# Designing a nanobody against a Desulfovibrio phage baseplate plug family protein

Target sequence: MLELPLEATVNQEFLVTLGEQDCTVALYQRGAGMYLDLRVGGVTVCQGAICQPGIGIIQAATDTFEGQLYMLDERSRPDQQQAPQWTGLGTRWRLYWLTPEEVDEVETANFEAALNG

Starting nanobody, numbered sequentially rather than by an antibody scheme: QVQLVESGGGLVQAGGSLRLSCAASGYTSSVRVYGWFRQAPGKEREGVAAMFVRTGVTLYADSVKGRFTISRDKGKNTVYLQMDSLKPEDTATYYCAASTNFNIFGGDSHWGQGTQVTVSS

Co-folded model of the target and the binder:
Amino acid sequence: MLELPLEATVNQEFLVTLGEQDCTVALYQRGAGMYLDLRVGGVTVCQGAICQPGIGIIQAATDTFEGQLYMLDERSRPDQQQAPQWTGLGTRWRLYWLTPEEVDEVETANFEAALNG
Amino acid sequence: QVQLVESGGGLVQAGGSLRLSCAASGYTSSVRVYGWFRQAPGKEREGVAAMFVRTGVTLYADSVKGRFTISRDKGKNTVYLQMDSLKPEDTATYYCAASTNFNIFGGDSHWGQGTQVTVSS
């Protein structure tokens, strides 16, 4: 699991290497929503993907991007996660990349809880 | 797009067995999880079993654990649900589902048409 360092700003764009993937990430707030654009090696993977706390940001099928991005509310309990706000980026709300193996582990646990909860 | 077609449903006596099949086609290379769900008349749809493609991990609802087995034939791109020791409460329409993002309970998952399983006393 890798944290992507964020600044507390309404709009930001940065380069980051995730595993062997050279990525361009744009993160921006429009109204009450926080949105993410992702390119891998110049190829657009998503645009305007909403960042909901604890939910994988990349929802569309893709062959281009390995792993997943998660925005987490570090202040709140897992069952009380709040939507991200730009003023808390990098402190309260942090962005993580999970490897395919880590995603499988997390989603297996989440699925088991949903299946029998 | 992923397309799923279930088959193998039918009428069976309590204590009997059935094997459901789910033929997957289309853009299946990015499917992350396959699942079986069921819905009885007047009830909410419930999860039955799931298989995570990368790891091969299988999960089961407590109500079917030890009786049902999910499996996959990679060569035929087909997912199975072996149902043993069937009970009348297993009567439902069974659905195969697939997701490319692990969110198989969400609205953007892919679903088959369903196949009816009826277990008589």

All structures and outcomes here are computed, not measured, and real binding may differ.

## CDR3 aromatics and the neighbouring loops

What does F105Y do to the starting design, our first reference, where the binder's Phe105 rests on the target's Phe111 and Ala114?

Prediction: The mutant scores level with the reference and is not kept. The binder shifts, taking Tyr105 to the target's Pro78 and Gln81. Binder Val33 gains contact with target Phe111 while Phe52 and Leu59 lose it, so the changes may cancel.

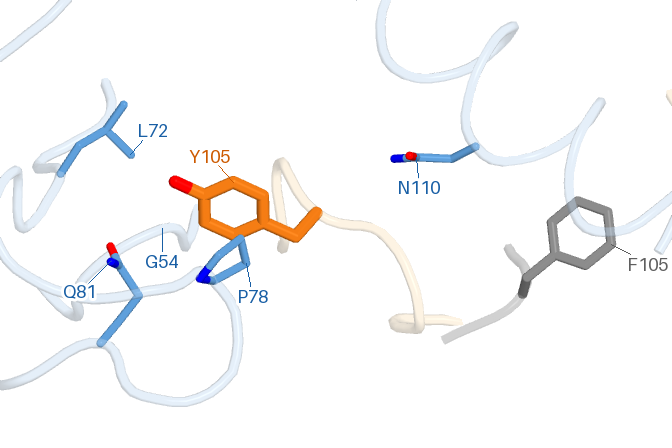
F105Y near target Pro78 and Gln81, with the old side chain in gray, the new one in orange and the target in blue. Dashes in these pictures mark polar contacts in a single prediction; a bond that most other predictions lack is treated as absent in the text.

How does F52H+F102Y fare? Phe52 in CDR2 lies against the target's Glu107, Thr108 and Phe111, and Phe102 in CDR3 against its Val103 and Glu107.

Prediction: Binding is expected to be stronger, and this becomes the reference. In a shifted pose, His52 touches target Asp104 and hydrogen-bonds to Glu107, which also forms a salt bridge with binder Arg32. Tyr102 meets target Gln59 and Tyr70 and makes a backbone hydrogen bond with Gly56. Histidine plausibly suits the acidic helix better than phenylalanine, though neither edit is tested alone.

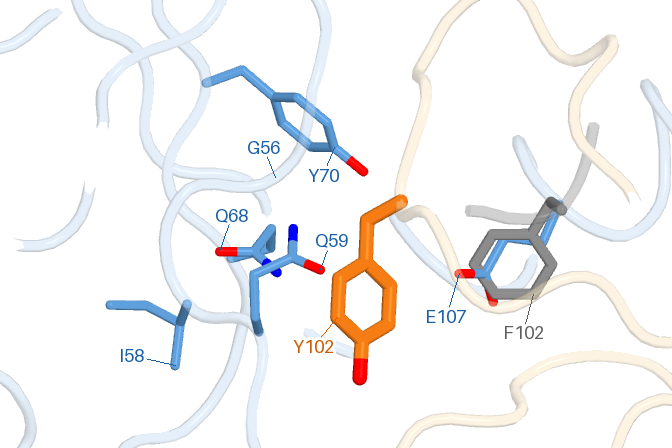
F102Y among target Gly56, Gln59, Tyr70 and Glu107.

What about S29W+Y102W+F105L? Ser29 in CDR1 grazes target Ala61, Tyr102 holds the contacts just described, and Phe105 now sits on target Pro78 and Gln81.

Prediction: This mutant scores far below the reference. Trp29 only brushes target Gln59. Trp102 keeps the backbone bond but exchanges target Tyr70 for Ile58, while Leu105 touches target Gly54, Leu72 and Gln81. The reshaped CDR3 may fit less well, but no single edit can be blamed.

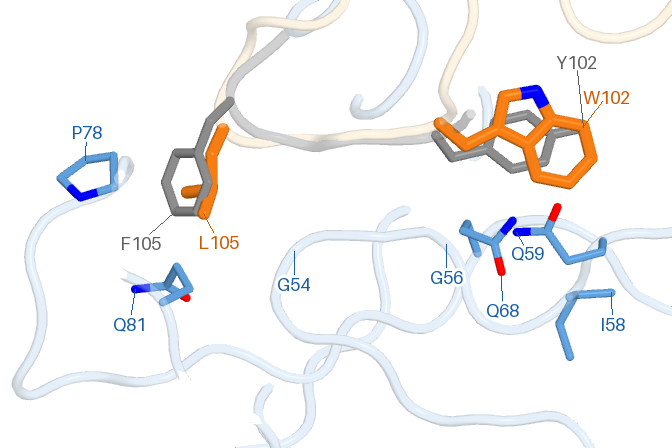
Y102W and F105L with target Gly56, Ile58, Gln59, Pro78 and Gln81.

What follows from S29H+L59P, given Ser29's light touch on target Ala61 and Leu59's packing against target Phe111, Glu112 and Leu115?

Prediction: Modelled binding is much weaker, and no reliable pose emerges. Proline lacks a backbone NH and could distort the end of CDR2, although His29 may contribute too.

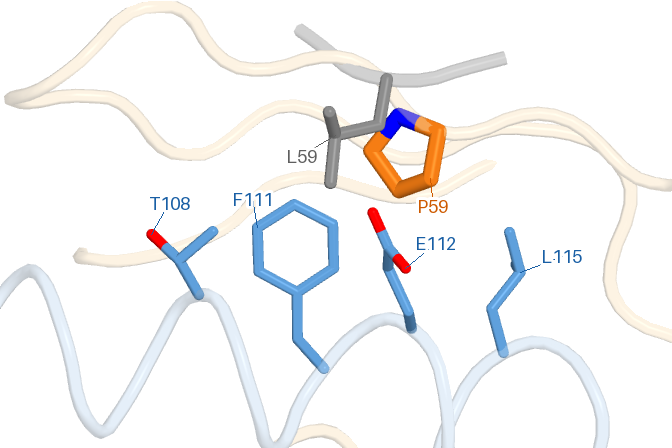
L59P beside target Thr108, Phe111, Glu112 and Leu115.

## Along CDR3 and across to the target helix

Does S99A matter, when the binder's Ser99 only skims target Phe111?

Prediction: The score is essentially unchanged, and serine stays. Ala99 has no consistent target contact, so the hydroxyl seems to contribute little.

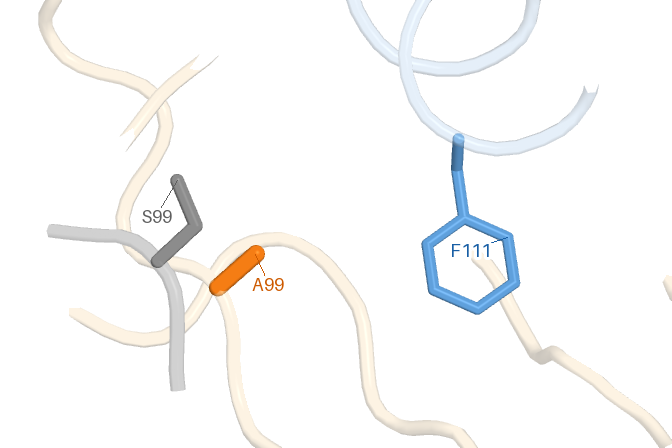
S99A near target Phe111.

What happens with G106H, at a CDR3 glycine that just reaches target Asn110?

Prediction: The mutant is inferior by the score. His106 still only grazes Asn110, and framework Phe37 gains contacts with target Ala114 and Leu115. These contacts do not explain the drop; the loop may need glycine's flexibility.

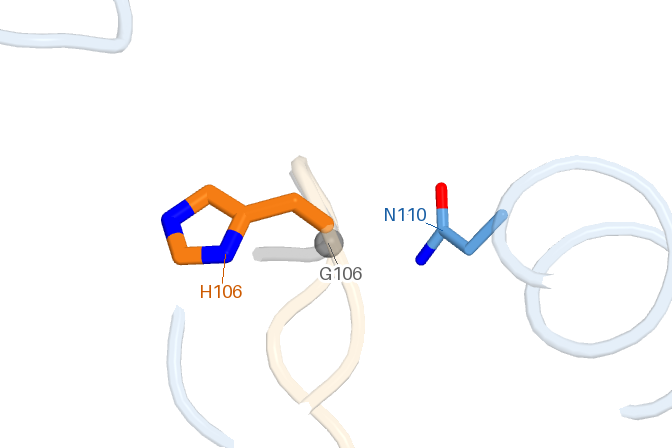
G106H next to target Asn110.

What is the effect of R54T+F105V? The binder's Arg54 forms a salt bridge with target Asp104, and Phe105 leans on target Pro78 and Gln81.

Prediction: Predicted binding is far weaker, and the binder cannot be placed with confidence. A charge pair and a large ring disappear together, and either loss could be responsible.

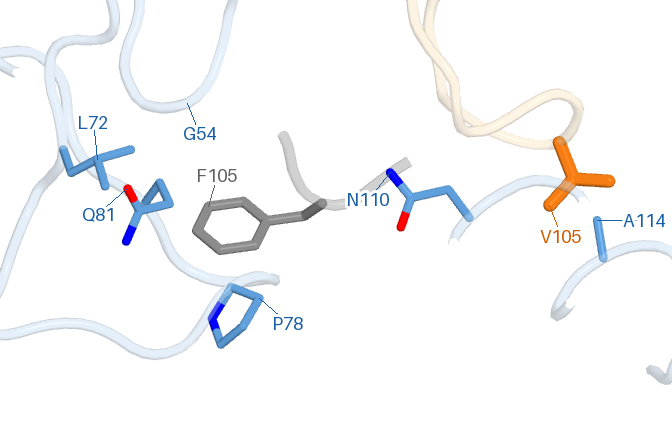
F105V, overlaid on the earlier pose, with target Leu72, Pro78 and Gln81.

How does N103D fare, where the binder's Asn103 lies against target Ile55?

Prediction: It scores far below the reference and yields no dependable pose. Aspartate adds a charge with little change in shape, but the contacts do not reveal why this loop responds so strongly.

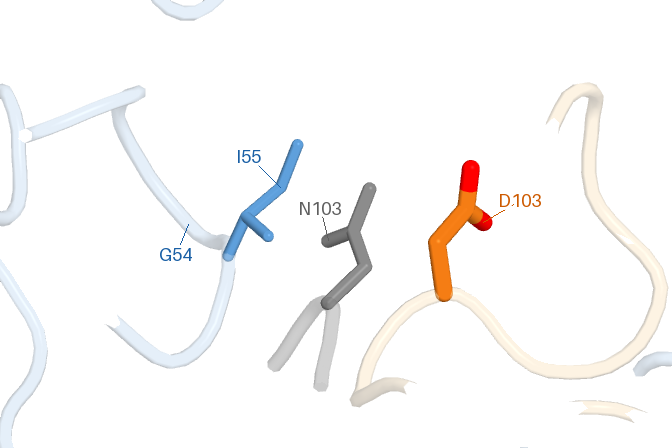
N103D beside target Gly54 and Ile55.

What does S109L do at a CDR3 serine with no lasting target contact?

Prediction: The mutant is superior by the score and becomes the reference. Leu109 packs against target Phe111, and binder Phe37 and Ala50 gain contact with target Leu115. The leucine probably extends the nonpolar surface covering this face of the helix.

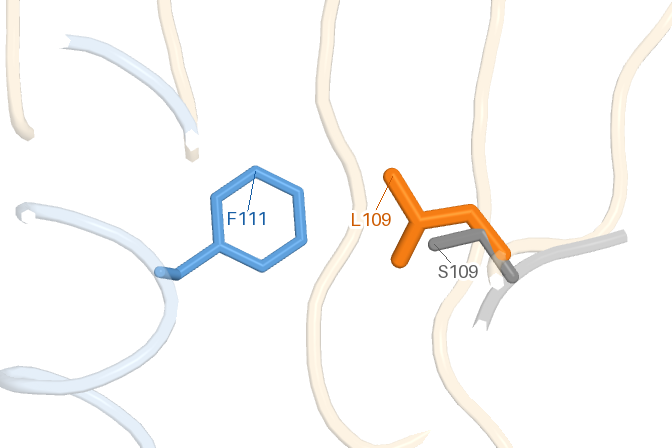
S109L with target Phe111.

## The helix face and the loops beside it

What about R54F+F105R? Arg54 pairs with target Asp104, while Phe105 contacts target Leu72, Pro78 and Gln81.

Prediction: Computed binding is much weaker, with no trustworthy pose. Phenylalanine cannot make the salt bridge, and arginine brings charge to a partly nonpolar patch. Again the two effects cannot be separated.

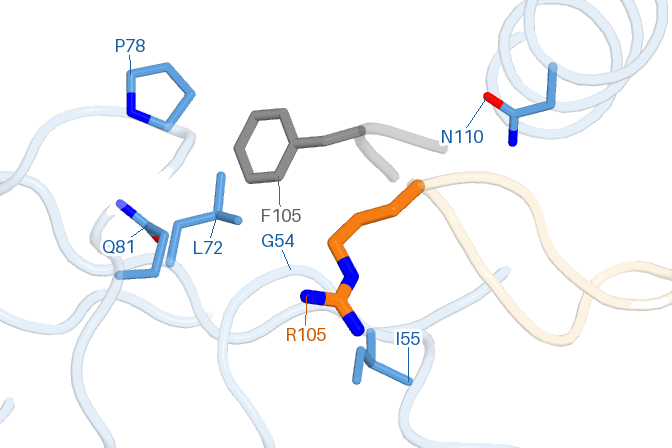
F105R among target Leu72, Pro78 and Gln81.

How does S99A behave now that the binder's Ser99 packs against target Phe111?

Prediction: It ties with the reference and is left out. Ala99 keeps the contact, suggesting that either small side chain will do.

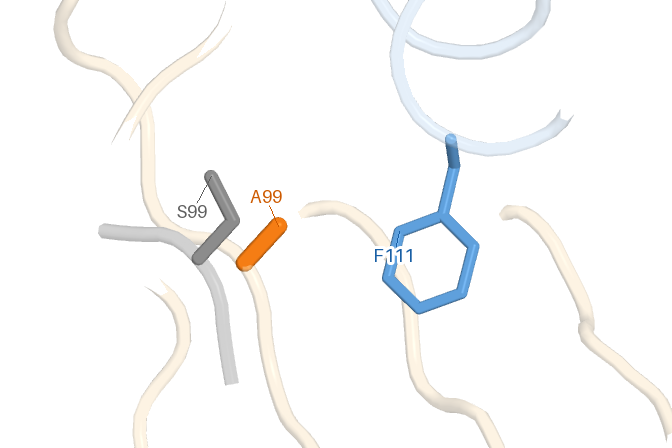
S99A with target Phe111.

What comes of Y27S+Y102F? Tyr27 in CDR1 brushes target Gln59 and Ala60; Tyr102 touches target Glu107 and bonds through its backbone to Gly56.

Prediction: The score hardly moves, so the reference stands. Ser27 makes no steady contact, and Phe102 loses target Glu107 but retains the backbone bond. Neither the ring at 27 nor the hydroxyl at 102 appears essential here.

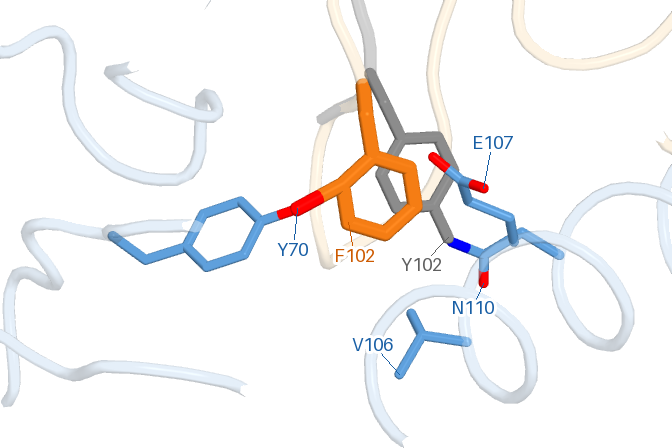
Y102F near target Tyr70, Val106 and Glu107.

How does V57Q+L109F compare, with Val57 in CDR2 grazing target Thr108 and Leu109 resting on target Phe111?

Prediction: It is far inferior by the score. Both new residues keep those contacts, and CDR3 gains others, but binder Phe37 and Ala50 lose target Leu115, and Thr55 loses target Asp104. The bulkier ring at 109 may push the helix away, though Gln57 could share the blame.

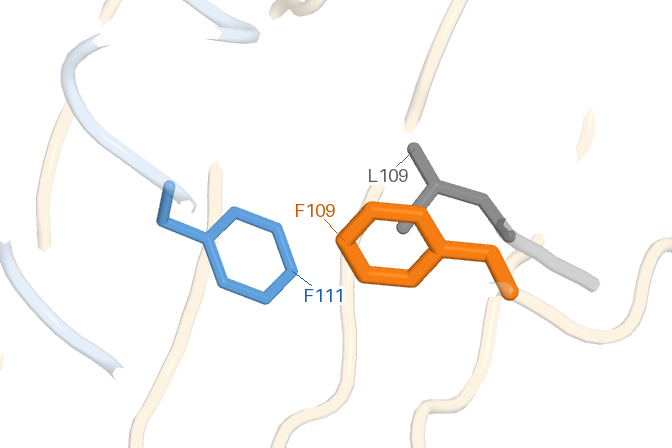
L109F with target Phe111.

What does S99R+N101A bring, where Ser99 contacts target Phe111 and Asn101 lightly touches target Gln59?

Prediction: Predicted binding is weaker. Arg99 still meets target Phe111, Ala101 has no regular partner, and binder Ala50 loses target Leu115. Arginine may crowd the helix, or the loop may miss its asparagine.

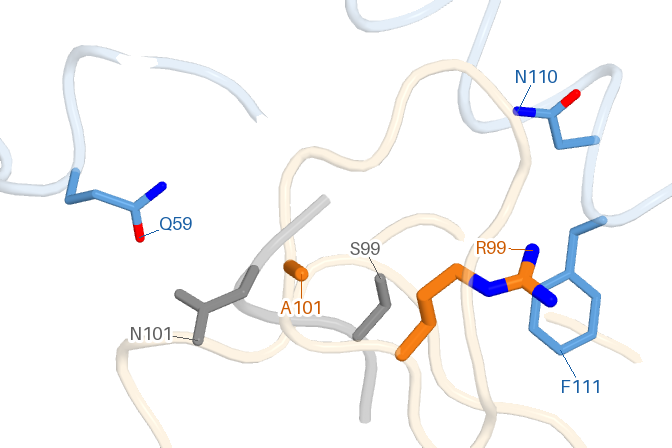
S99R and N101A with target Gln59, Asn110 and Phe111.

And N103D in the current reference, which carries Leu109 and still has Asn103 against target Ile55?

Prediction: This time it scores above the reference and replaces it. Asp103 stays on target Ile55, binder Asn101 gains a backbone hydrogen bond to target Gln59, and Tyr102 gains target Gln68 and Tyr70. Only S109L distinguishes this background from the earlier one, so aspartate may help shape CDR3 only when the binder is better anchored on the helix.

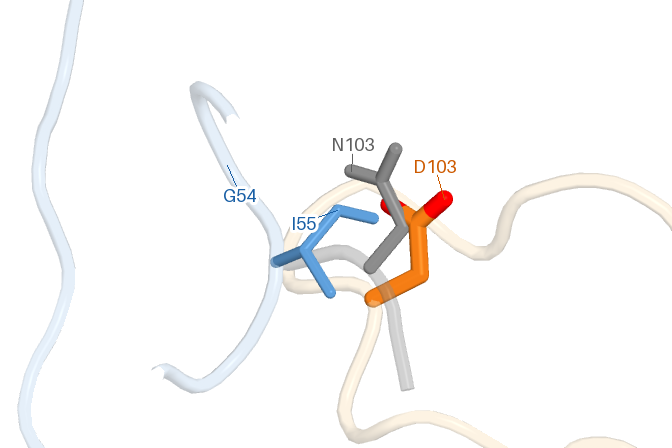
N103D with target Gly54 and Ile55.

## The base of CDR3 and the edge of CDR2

What results from G107V+D108F+L109T? The binder's Gly107 and Asp108 have no stable target contacts, whereas Leu109 lies on target Phe111.

Prediction: Modelled binding is stronger, making this the new reference. Phe108 now packs against target Phe111, Val107 grazes it and Thr109 leaves it. Binder Asn101 and Ile104 gain target Ile55 and Val106, respectively, though some helix contacts elsewhere are lost. Phe108 seems to take over the leucine's role, but the result belongs to all three edits.

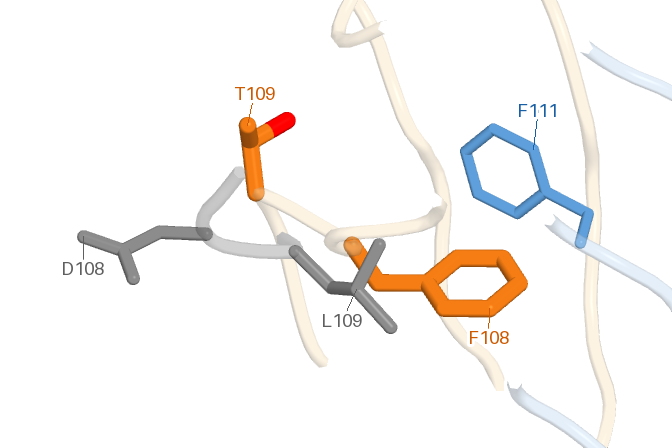
L109T and D108F with target Phe111.

Does V57I make a difference, where the binder's Val57 just reaches target Thr108?

Prediction: The two designs score about the same, and valine is retained. Ile57 packs more fully against Thr108, but this contact apparently adds little.

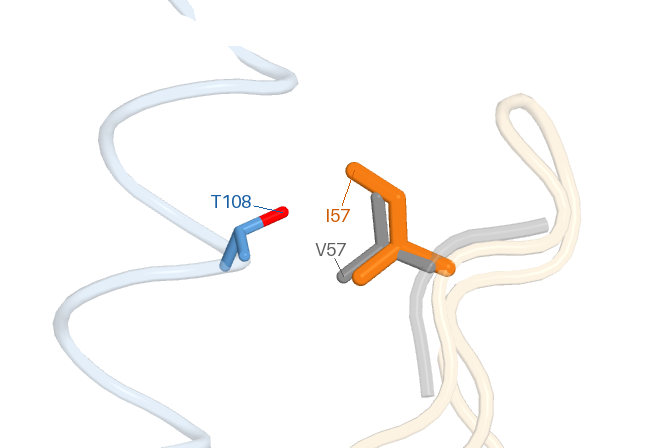
V57I next to target Thr108.

## The interface as a whole

The best design carries F52H+F102Y+N103D+G107V+D108F+S109T. It scores far above the start, and its interface is predicted with confidence.

Its sequence: QVQLVESGGGLVQAGGSLRLSCAASGYTSSVRVYGWFRQAPGKEREGVAAMHVRTGVTLYADSVKGRFTISRDKGKNTVYLQMDSLKPEDTATYYCAASTNYDIFGVFTHWGQGTQVTVSS

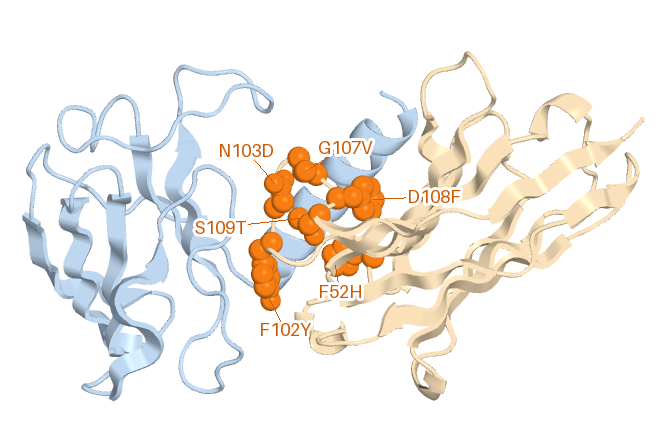
The final complex, with the target in pale blue, the binder in pale orange and side chains that differ from the start as orange spheres.

On the acidic part of the target helix, the predictions favor positive charges and hydrogen-bond donors. Binder Arg32 pairs with target Asp104 and Glu107, Arg54 pairs with Glu101 and Asp104, and His52 hydrogen-bonds to Glu107.

Further along, they favor nonpolar cover. Binder Val33, Phe108 and a small residue at 99 surround target Phe111, while Ala50 meets target Leu115 and Leu59 meets target Thr108 and Glu112.

Beside the helix, they favor a CDR3 whose residues 101, 102 and 104 make backbone hydrogen bonds with target Gly54 and Gly56. Tyrosine or phenylalanine suits binder position 102, Ile104 packs against target Tyr70 and Val106, and Phe105 covers target Leu72, Pro78 and Gln81. Aspartate at binder position 103 is favored only in a supportive background.

The predictions argue against histidine in place of binder Gly106. Less certainly, since these edits came in combinations, they disfavor replacing Arg54, losing the ring at 105, and introducing proline at 59, arginine at 99, tryptophan at 102 or phenylalanine at 109.